# Designing a minibinder against Death on curing protein

The target is Death on curing protein from Planctomycetota.

Target sequence: MVEIVVSSPAEQEYAEALTWYAQRSPRVAQRFDDDFDQSLRLIAATPERFAKCDARHRFFLMRHFPYQIIYRNDATYLTVVAVAHTSREPEYWQGR

Starting binder sequence: NDNYDMKTADSIKAFLRSLGIDRFSVEELGKSQFGAPIFLIEANGEWYVIDAAISDENNRDAIRRKLQ

The two are predicted to dock like this:
């Protein structure tokens, strides 16, 4: 499996989402955390199989939540660039 | 059925029934950071969280893929 590094902006987005769900339902927050972990494992197992969203980035749509994980291959490791709610402006994360 | 909005629990339940799903739960979790309601839907041993800020068609498609 390829090593994954979660960038600081993406970590912040993940933490904000997790906090939002935890304030409403600890059970749903645990599900979010588990689904995110599974998503990262799937990305690491087959990083080139998911669709590109631009020349350098691919995205993975989380299985149970309306979030997508934006990542790129930095040769030595994969970098998660964003944990993006699917209602946000496309490409708002560009420049990271 | 593509005429059900995904913005209330009642409309979501009606959509689930139109798909032939007769045992389900729909729980409103509150409003997202975008000001729209969010729902947890459970049926057929599966579940999905929708956000009404997303288009009704995309929410209906997610439900069909995950819960039908």
């Amino acid at each position: 499996m390829v090593e994954i590094v979660v960038s600081s902006p993406a970590e912040q987005e993940y933490a904000e989402a997790l906090t939002w769900y935890a304030q409403r339902s600890p059970r749903v927050a645990q599900r979010f955390d588990d689904d995110f972990d599974q998503s990262l494992r799937l990305i690491a197992a087959t990083p080139e199989r998911f669709a590109k969203c631009d020349a350098r980035h691919r995205f993975f749509l989380m299985r149970h939540f309306p979030y997508q994980i934006i990542y790129r291959n930095d040769a030595t490791y994969l970098t998660v660039v964003a944990v993006a709610h699917t209602s946000r402006e496309p490409e708002y994360w560009q420049g990271r | 059925n593509d005429n059900y909005d995904m913005k209330t629990a009642d409309s979501i339940k009606a959509f689930l029934r139109s798909l032939g799903i007769d045992r389900f739960s729909v729980e409103e979790l509150g409003k997202s950071q975008f000001g729209a309601p969010i729902f947890l839907i459970e049926a057929n041993g599966e579940w999905y969280v929708i956000d009404a800020a997303i288009s009704d068609e995309n929410n209906r498609d997610a439900i069909r893929r995950k819960l039908q």

All structures and binding outcomes described here are computed predictions, and none comes from an experiment.

## The binder's loop and strands

Trial 1. Would swapping the starting design for the I54D variant improve predicted binding?

Result: Yes, the prediction is an improvement. In a binder loop, I54 rests against the target's P66 and H85. Aspartate trades those contacts for hydrogen bonds with the target's T86 and S87, including the S87 backbone. This polar target loop seems to suit a hydrogen-bonding partner, enough to outweigh a lost salt bridge between binder E27 and target R27. I54D is carried forward.

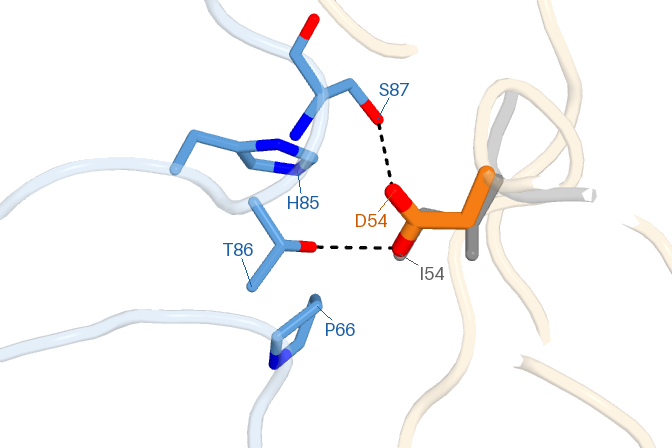
I54D is shown near target P66, H85, T86 and S87, with the old side chain gray, the new one orange and the target's residues blue. Dashes in these pictures mark polar contacts in a single prediction; the description keeps to bonds found in a majority of the models.

Trial 2. Is I38V likely to hurt the interaction with the target?

Result: No, it should actually help a great deal. This position on the binder's second strand touches target W20 with either side chain. Valine, shorter by a carbon, may fit more comfortably beside the ring, but the unchanged contacts do not explain so large a gain. I38V joins the running best.

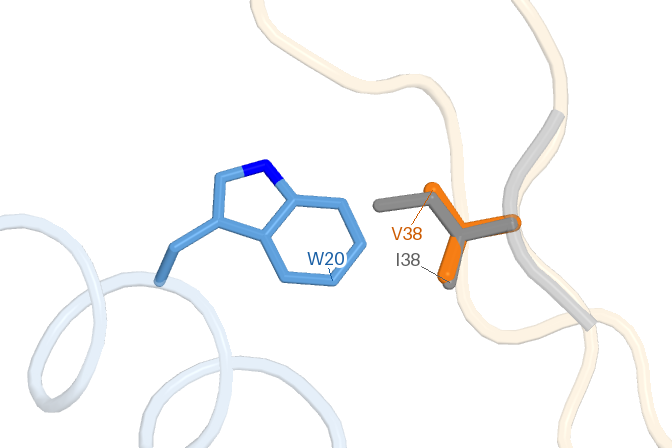
I38V is shown beside target W20.

Trial 3. Would L29M, F34I and K66E together hurt how this binder is expected to stick?

Result: Yes, they are predicted to hurt badly. On the binder's first strand, M29 keeps leucine's contacts with target W20 and V28 and adds a backbone hydrogen bond to R24. In the following loop, I34 still meets target H85 but loses S87 and R88. On the second helix, E66 leaves target H64 for a salt bridge with R63. Binder D54 also loses some hydrogen bonding to target S87. The blame cannot be assigned to any one mutation, and all are dropped.

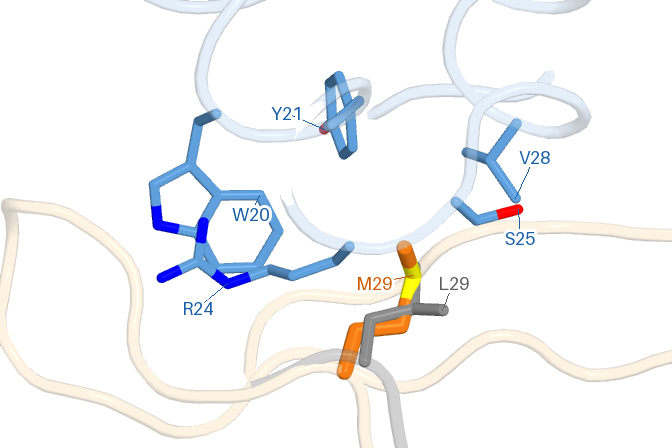
L29M is shown among target W20, Y21, R24, S25 and V28.

Trial 4. Does the W47T variant lose predicted affinity for the target?

Result: Yes, computed affinity is lost. W47, on the binder's third strand, lies against target R31, H64 and F65. Threonine stays against R31 and hydrogen-bonds to it, and its backbone bonds to H64, but the packing against H64 and F65 disappears. Neighboring contacts shift too. A small polar side chain probably cannot replace a broad ring here, so the running best stands.

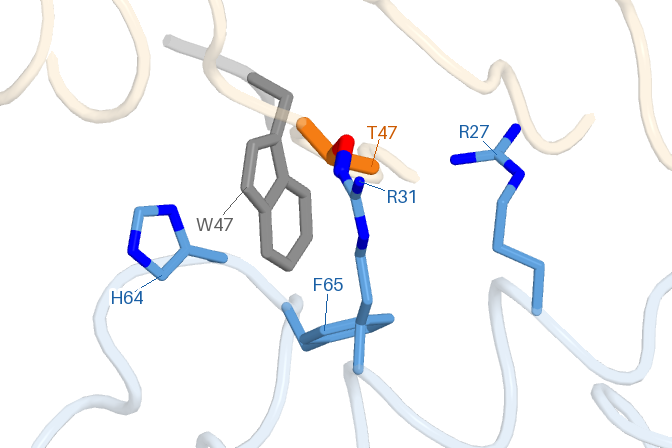
W47T is shown with target R27, R31, H64 and F65.

Trial 5. Combining W47L, V49Y and D51Q would impair modelled recognition of the target. True?

Result: True, recognition is predicted to be severely impaired. All three sit on the binder's third strand. Beforehand, W47 covers target R31, H64 and F65; V49 pairs its backbone with target H64 and touches F65 and P66; and D51 hydrogen-bonds to target H85. The variant cannot be placed reliably on the target, so its contacts are unknown. The strand may be central to binding, but the individual effects cannot be separated. None of these mutations is kept.

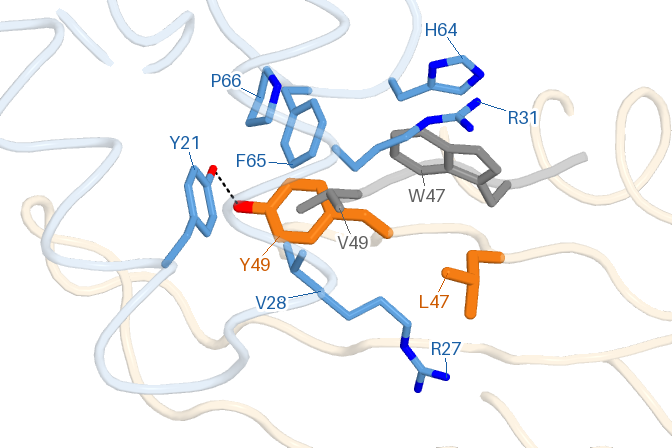
V49Y and W47L are shown with target residues including V28, R31, H64, F65 and P66.

## The second helix and the sheet

Trial 6. Would replacing the running best with the K66Y variant improve predicted binding?

Result: No, a setback is expected. K66, on the binder's second helix, leans on target H64, whereas tyrosine leans on R63. The bulky ring may be awkward here, although the switch of partners alone does not explain the decline. Lysine stays.

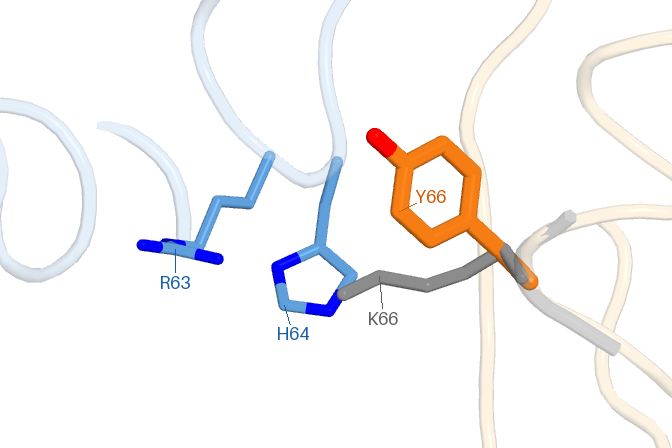
K66Y is shown next to target R63 and H64.

Trial 7. Are W47Y, Y48V and N58F together likely to hurt the interaction?

Result: No, they should help. Binder Y47 preserves tryptophan's contacts with target R31, H64 and F65 and adds a backbone hydrogen bond to H64. Its neighbor V48 keeps target H64 but gives up R63. On the second helix, N58 has no lasting target contact, while phenylalanine reaches target L61 and T86. Covering new surface while retaining a ring at 47 plausibly helps, though no mutation is tested alone. All three enter the running best.

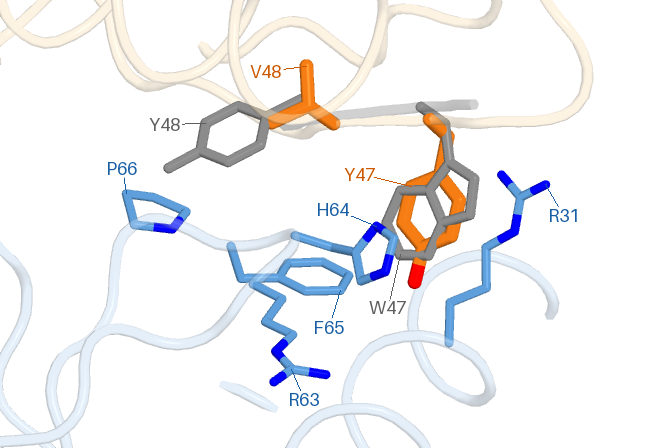
W47Y and Y48V are shown with target R31, R63, H64, F65 and P66.

Trial 8. Would L29F, E42Y and E46Q together hurt the binder's modelled hold on the target?

Result: Yes, they are predicted to hurt. Binder F29 adds target Y21, R24 and S25 to the existing W20 and V28 contacts. On the second strand, Y42 touches and hydrogen-bonds to target R31, but glutamate's salt bridges with R27 and R31 are gone. Binder position 46 only grazes target H64 either way. Lost charge pairing may outweigh the added packing, though the larger ring at 29 could also be at fault. The set is rejected.

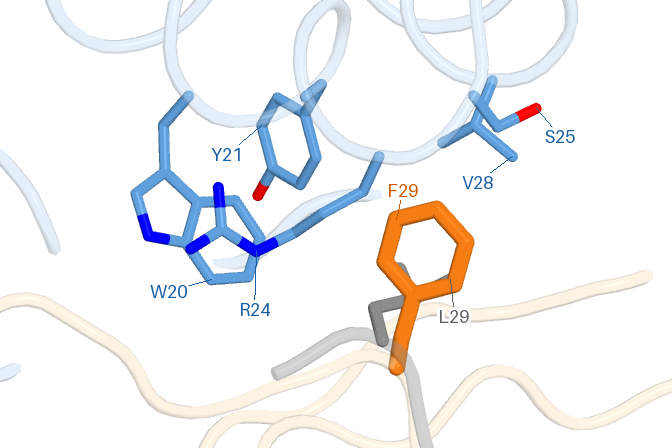
L29F is shown among target W20, Y21, R24, S25 and V28.

Trial 9. Does the V49L variant lose computed affinity?

Result: No, predicted affinity is about the same. Leucine keeps the backbone pairing between the binder's third strand and target H64. Its side chain still meets target F65, while exchanging P66 for V28. Either aliphatic residue seems adequate with those central contacts intact, and the running best keeps valine.

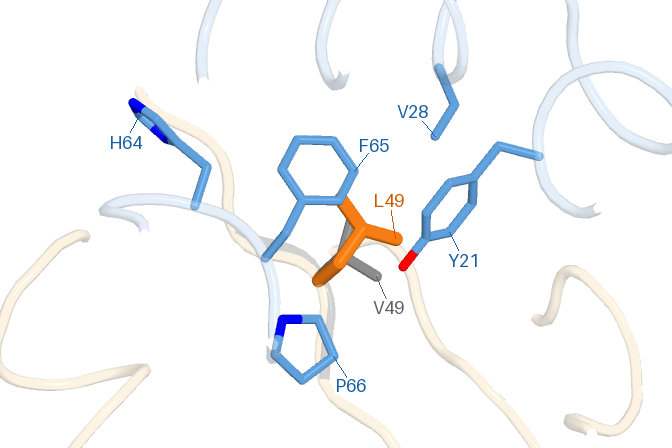
V49L is shown with target Y21, V28, H64, F65 and P66.

## Around the target's H85, H64 and W20

Trial 10. Q33E would impair predicted recognition of the target. True?

Result: Not true; recognition is expected to stay steady. Q33, in a binder loop, only brushes target H85, and glutamate finds no stable partner. There appears to be little to lose here, and the mutation is not adopted.

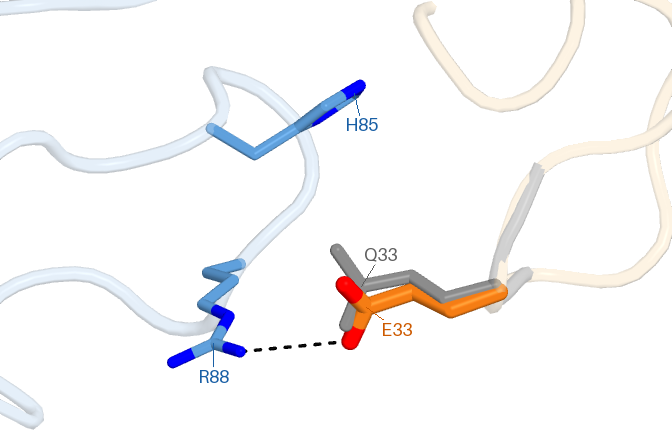
Q33E is shown near target H85 and R88.

Trial 11. Would trading the running best for the E46G variant improve modelled binding?

Result: No, it is predicted to be a lateral change. E46, on the binder's third strand, scarcely reaches target H64, and glycine makes no persistent contact. The side chain seems to contribute little, and the running best is unchanged.

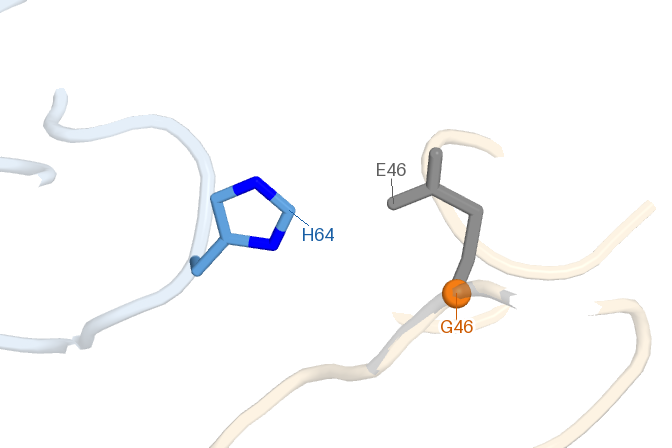
E46G is shown beside target H64.

Trial 12. Is G30P likely to harm the interaction?

Result: Yes, it is predicted to do harm. G30, on the binder's first strand, lightly touches target W20 and R24. Proline settles against R24, but binder K31 loses its backbone hydrogen bond to target W20. Binder L29 and F34 also part from target V28 and S87, respectively. Proline restricts the backbone and lacks an amide hydrogen, so it may distort the strand. Glycine stays.

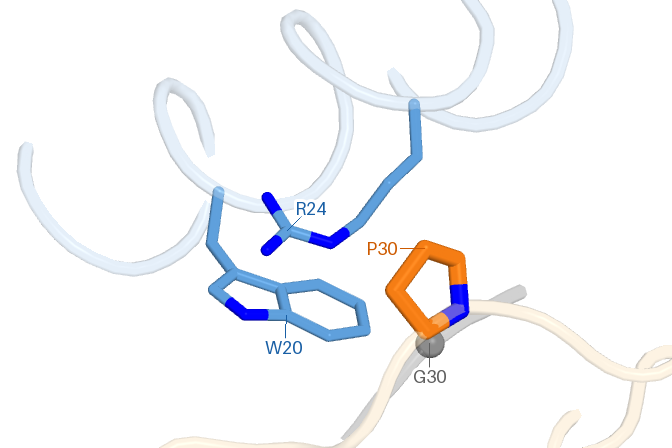
G30P is shown with target W20 and R24.

Trial 13. Would F34N hurt how the binder is predicted to stick?

Result: No, it likely has no real effect. The binder's loop residue F34 lies against target H85, S87 and R88, whereas asparagine just skims S87. Binder D54 loses part of its hydrogen bonding to target S87, and binder L29 gains contact with target Y21. The lost contacts appear dispensable or compensated. With no gain, F34 remains.

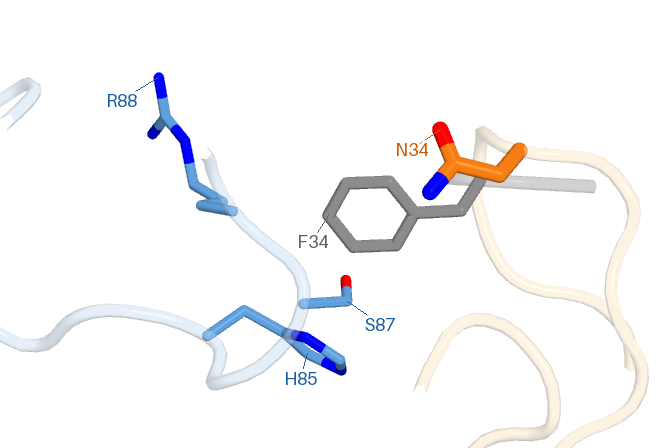
F34N is shown with target H85, S87 and R88.

Trial 14. Does the L29I variant lose predicted affinity?

Result: No, modelled affinity is preserved. On the binder's first strand, isoleucine keeps target W20 and touches Y21 in place of V28. A similarly sized hydrophobic side chain seems to serve this patch about equally well. Leucine is retained.

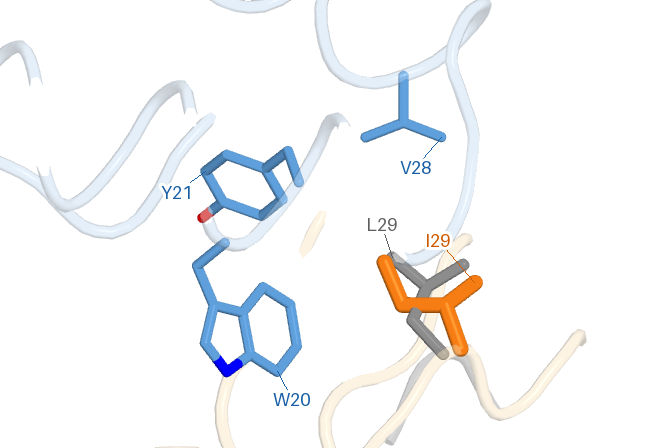
L29I is shown with target W20, Y21 and V28.

Trial 15. Combining Q33E, Y47F and R64K would impair computed recognition. True?

Result: Not true; predicted recognition holds steady. Binder F47 keeps tyrosine's contacts with target R31, H64 and F65, along with the backbone hydrogen bond, suggesting that the ring matters more than the hydroxyl. Binder E33 loses a faint contact with target H85, and binder position 64, on the second helix, engages the target neither before nor after. The set is not carried forward.

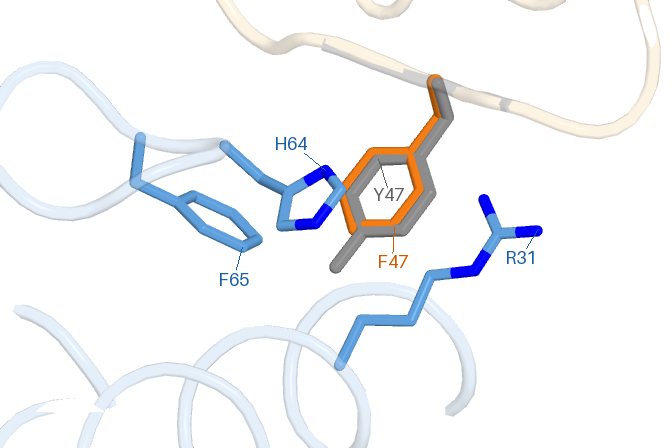
Y47F is shown with target R31, H64 and F65.

Trial 16. Would swapping the running best for the K66V variant improve predicted binding?

Result: No, a lateral change is expected. Valine shifts this helix contact from target H64 to R63, and binder E46 gains a salt bridge with R63. Tyrosine makes the same shift and fares worse, so valine's smaller size or the added bridge may account for the difference. Lysine stays.

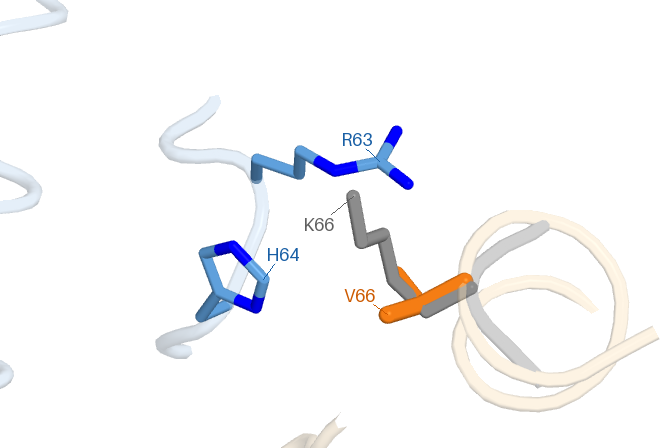
K66V is shown next to target R63 and H64.

## The whole interface

The overall best design comes from trial 7 and carries I38V, W47Y, Y48V, I54D and N58F. It is predicted to bind far better than the start, with a confidently modelled interface.

Final binder sequence: NDNYDMKTADSIKAFLRSLGIDRFSVEELGKSQFGAPVFLIEANGEYVVIDAADSDEFNRDAIRRKLQ

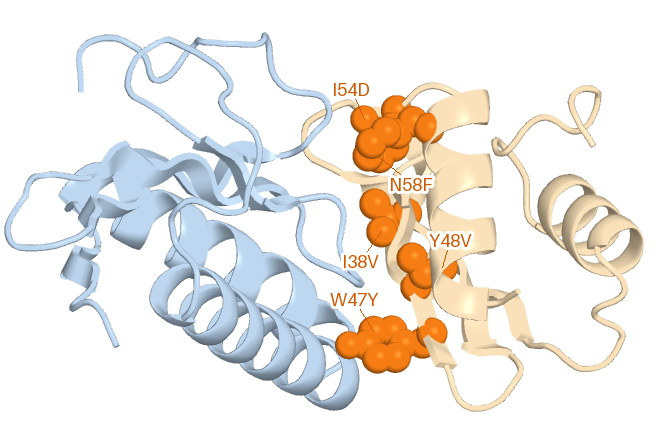
The final complex is shown with the target pale blue, the binder pale orange and the side chains that differ from the start as orange spheres.

The predictions favor a binder whose third strand pairs with the backbone of target H64, with an aromatic ring at 47 and valine or leucine at 49 against target F65. Beside target W20, they favor valine over isoleucine at binder position 38 and accept leucine or isoleucine at 29. At the target's T86 and S87, they prefer aspartate to isoleucine at binder position 54.

The best design also places F58 against target L61 and T86, E42 against target R27 and R31, and D51 against target H85, although these positions are only varied alongside others. Binder positions 33, 34 and 46 each tolerate a substitution, as does 66 with valine. The predictions argue against proline at 30, threonine at 47 and tyrosine at 66, and against assuming that extra contacts make a better binder.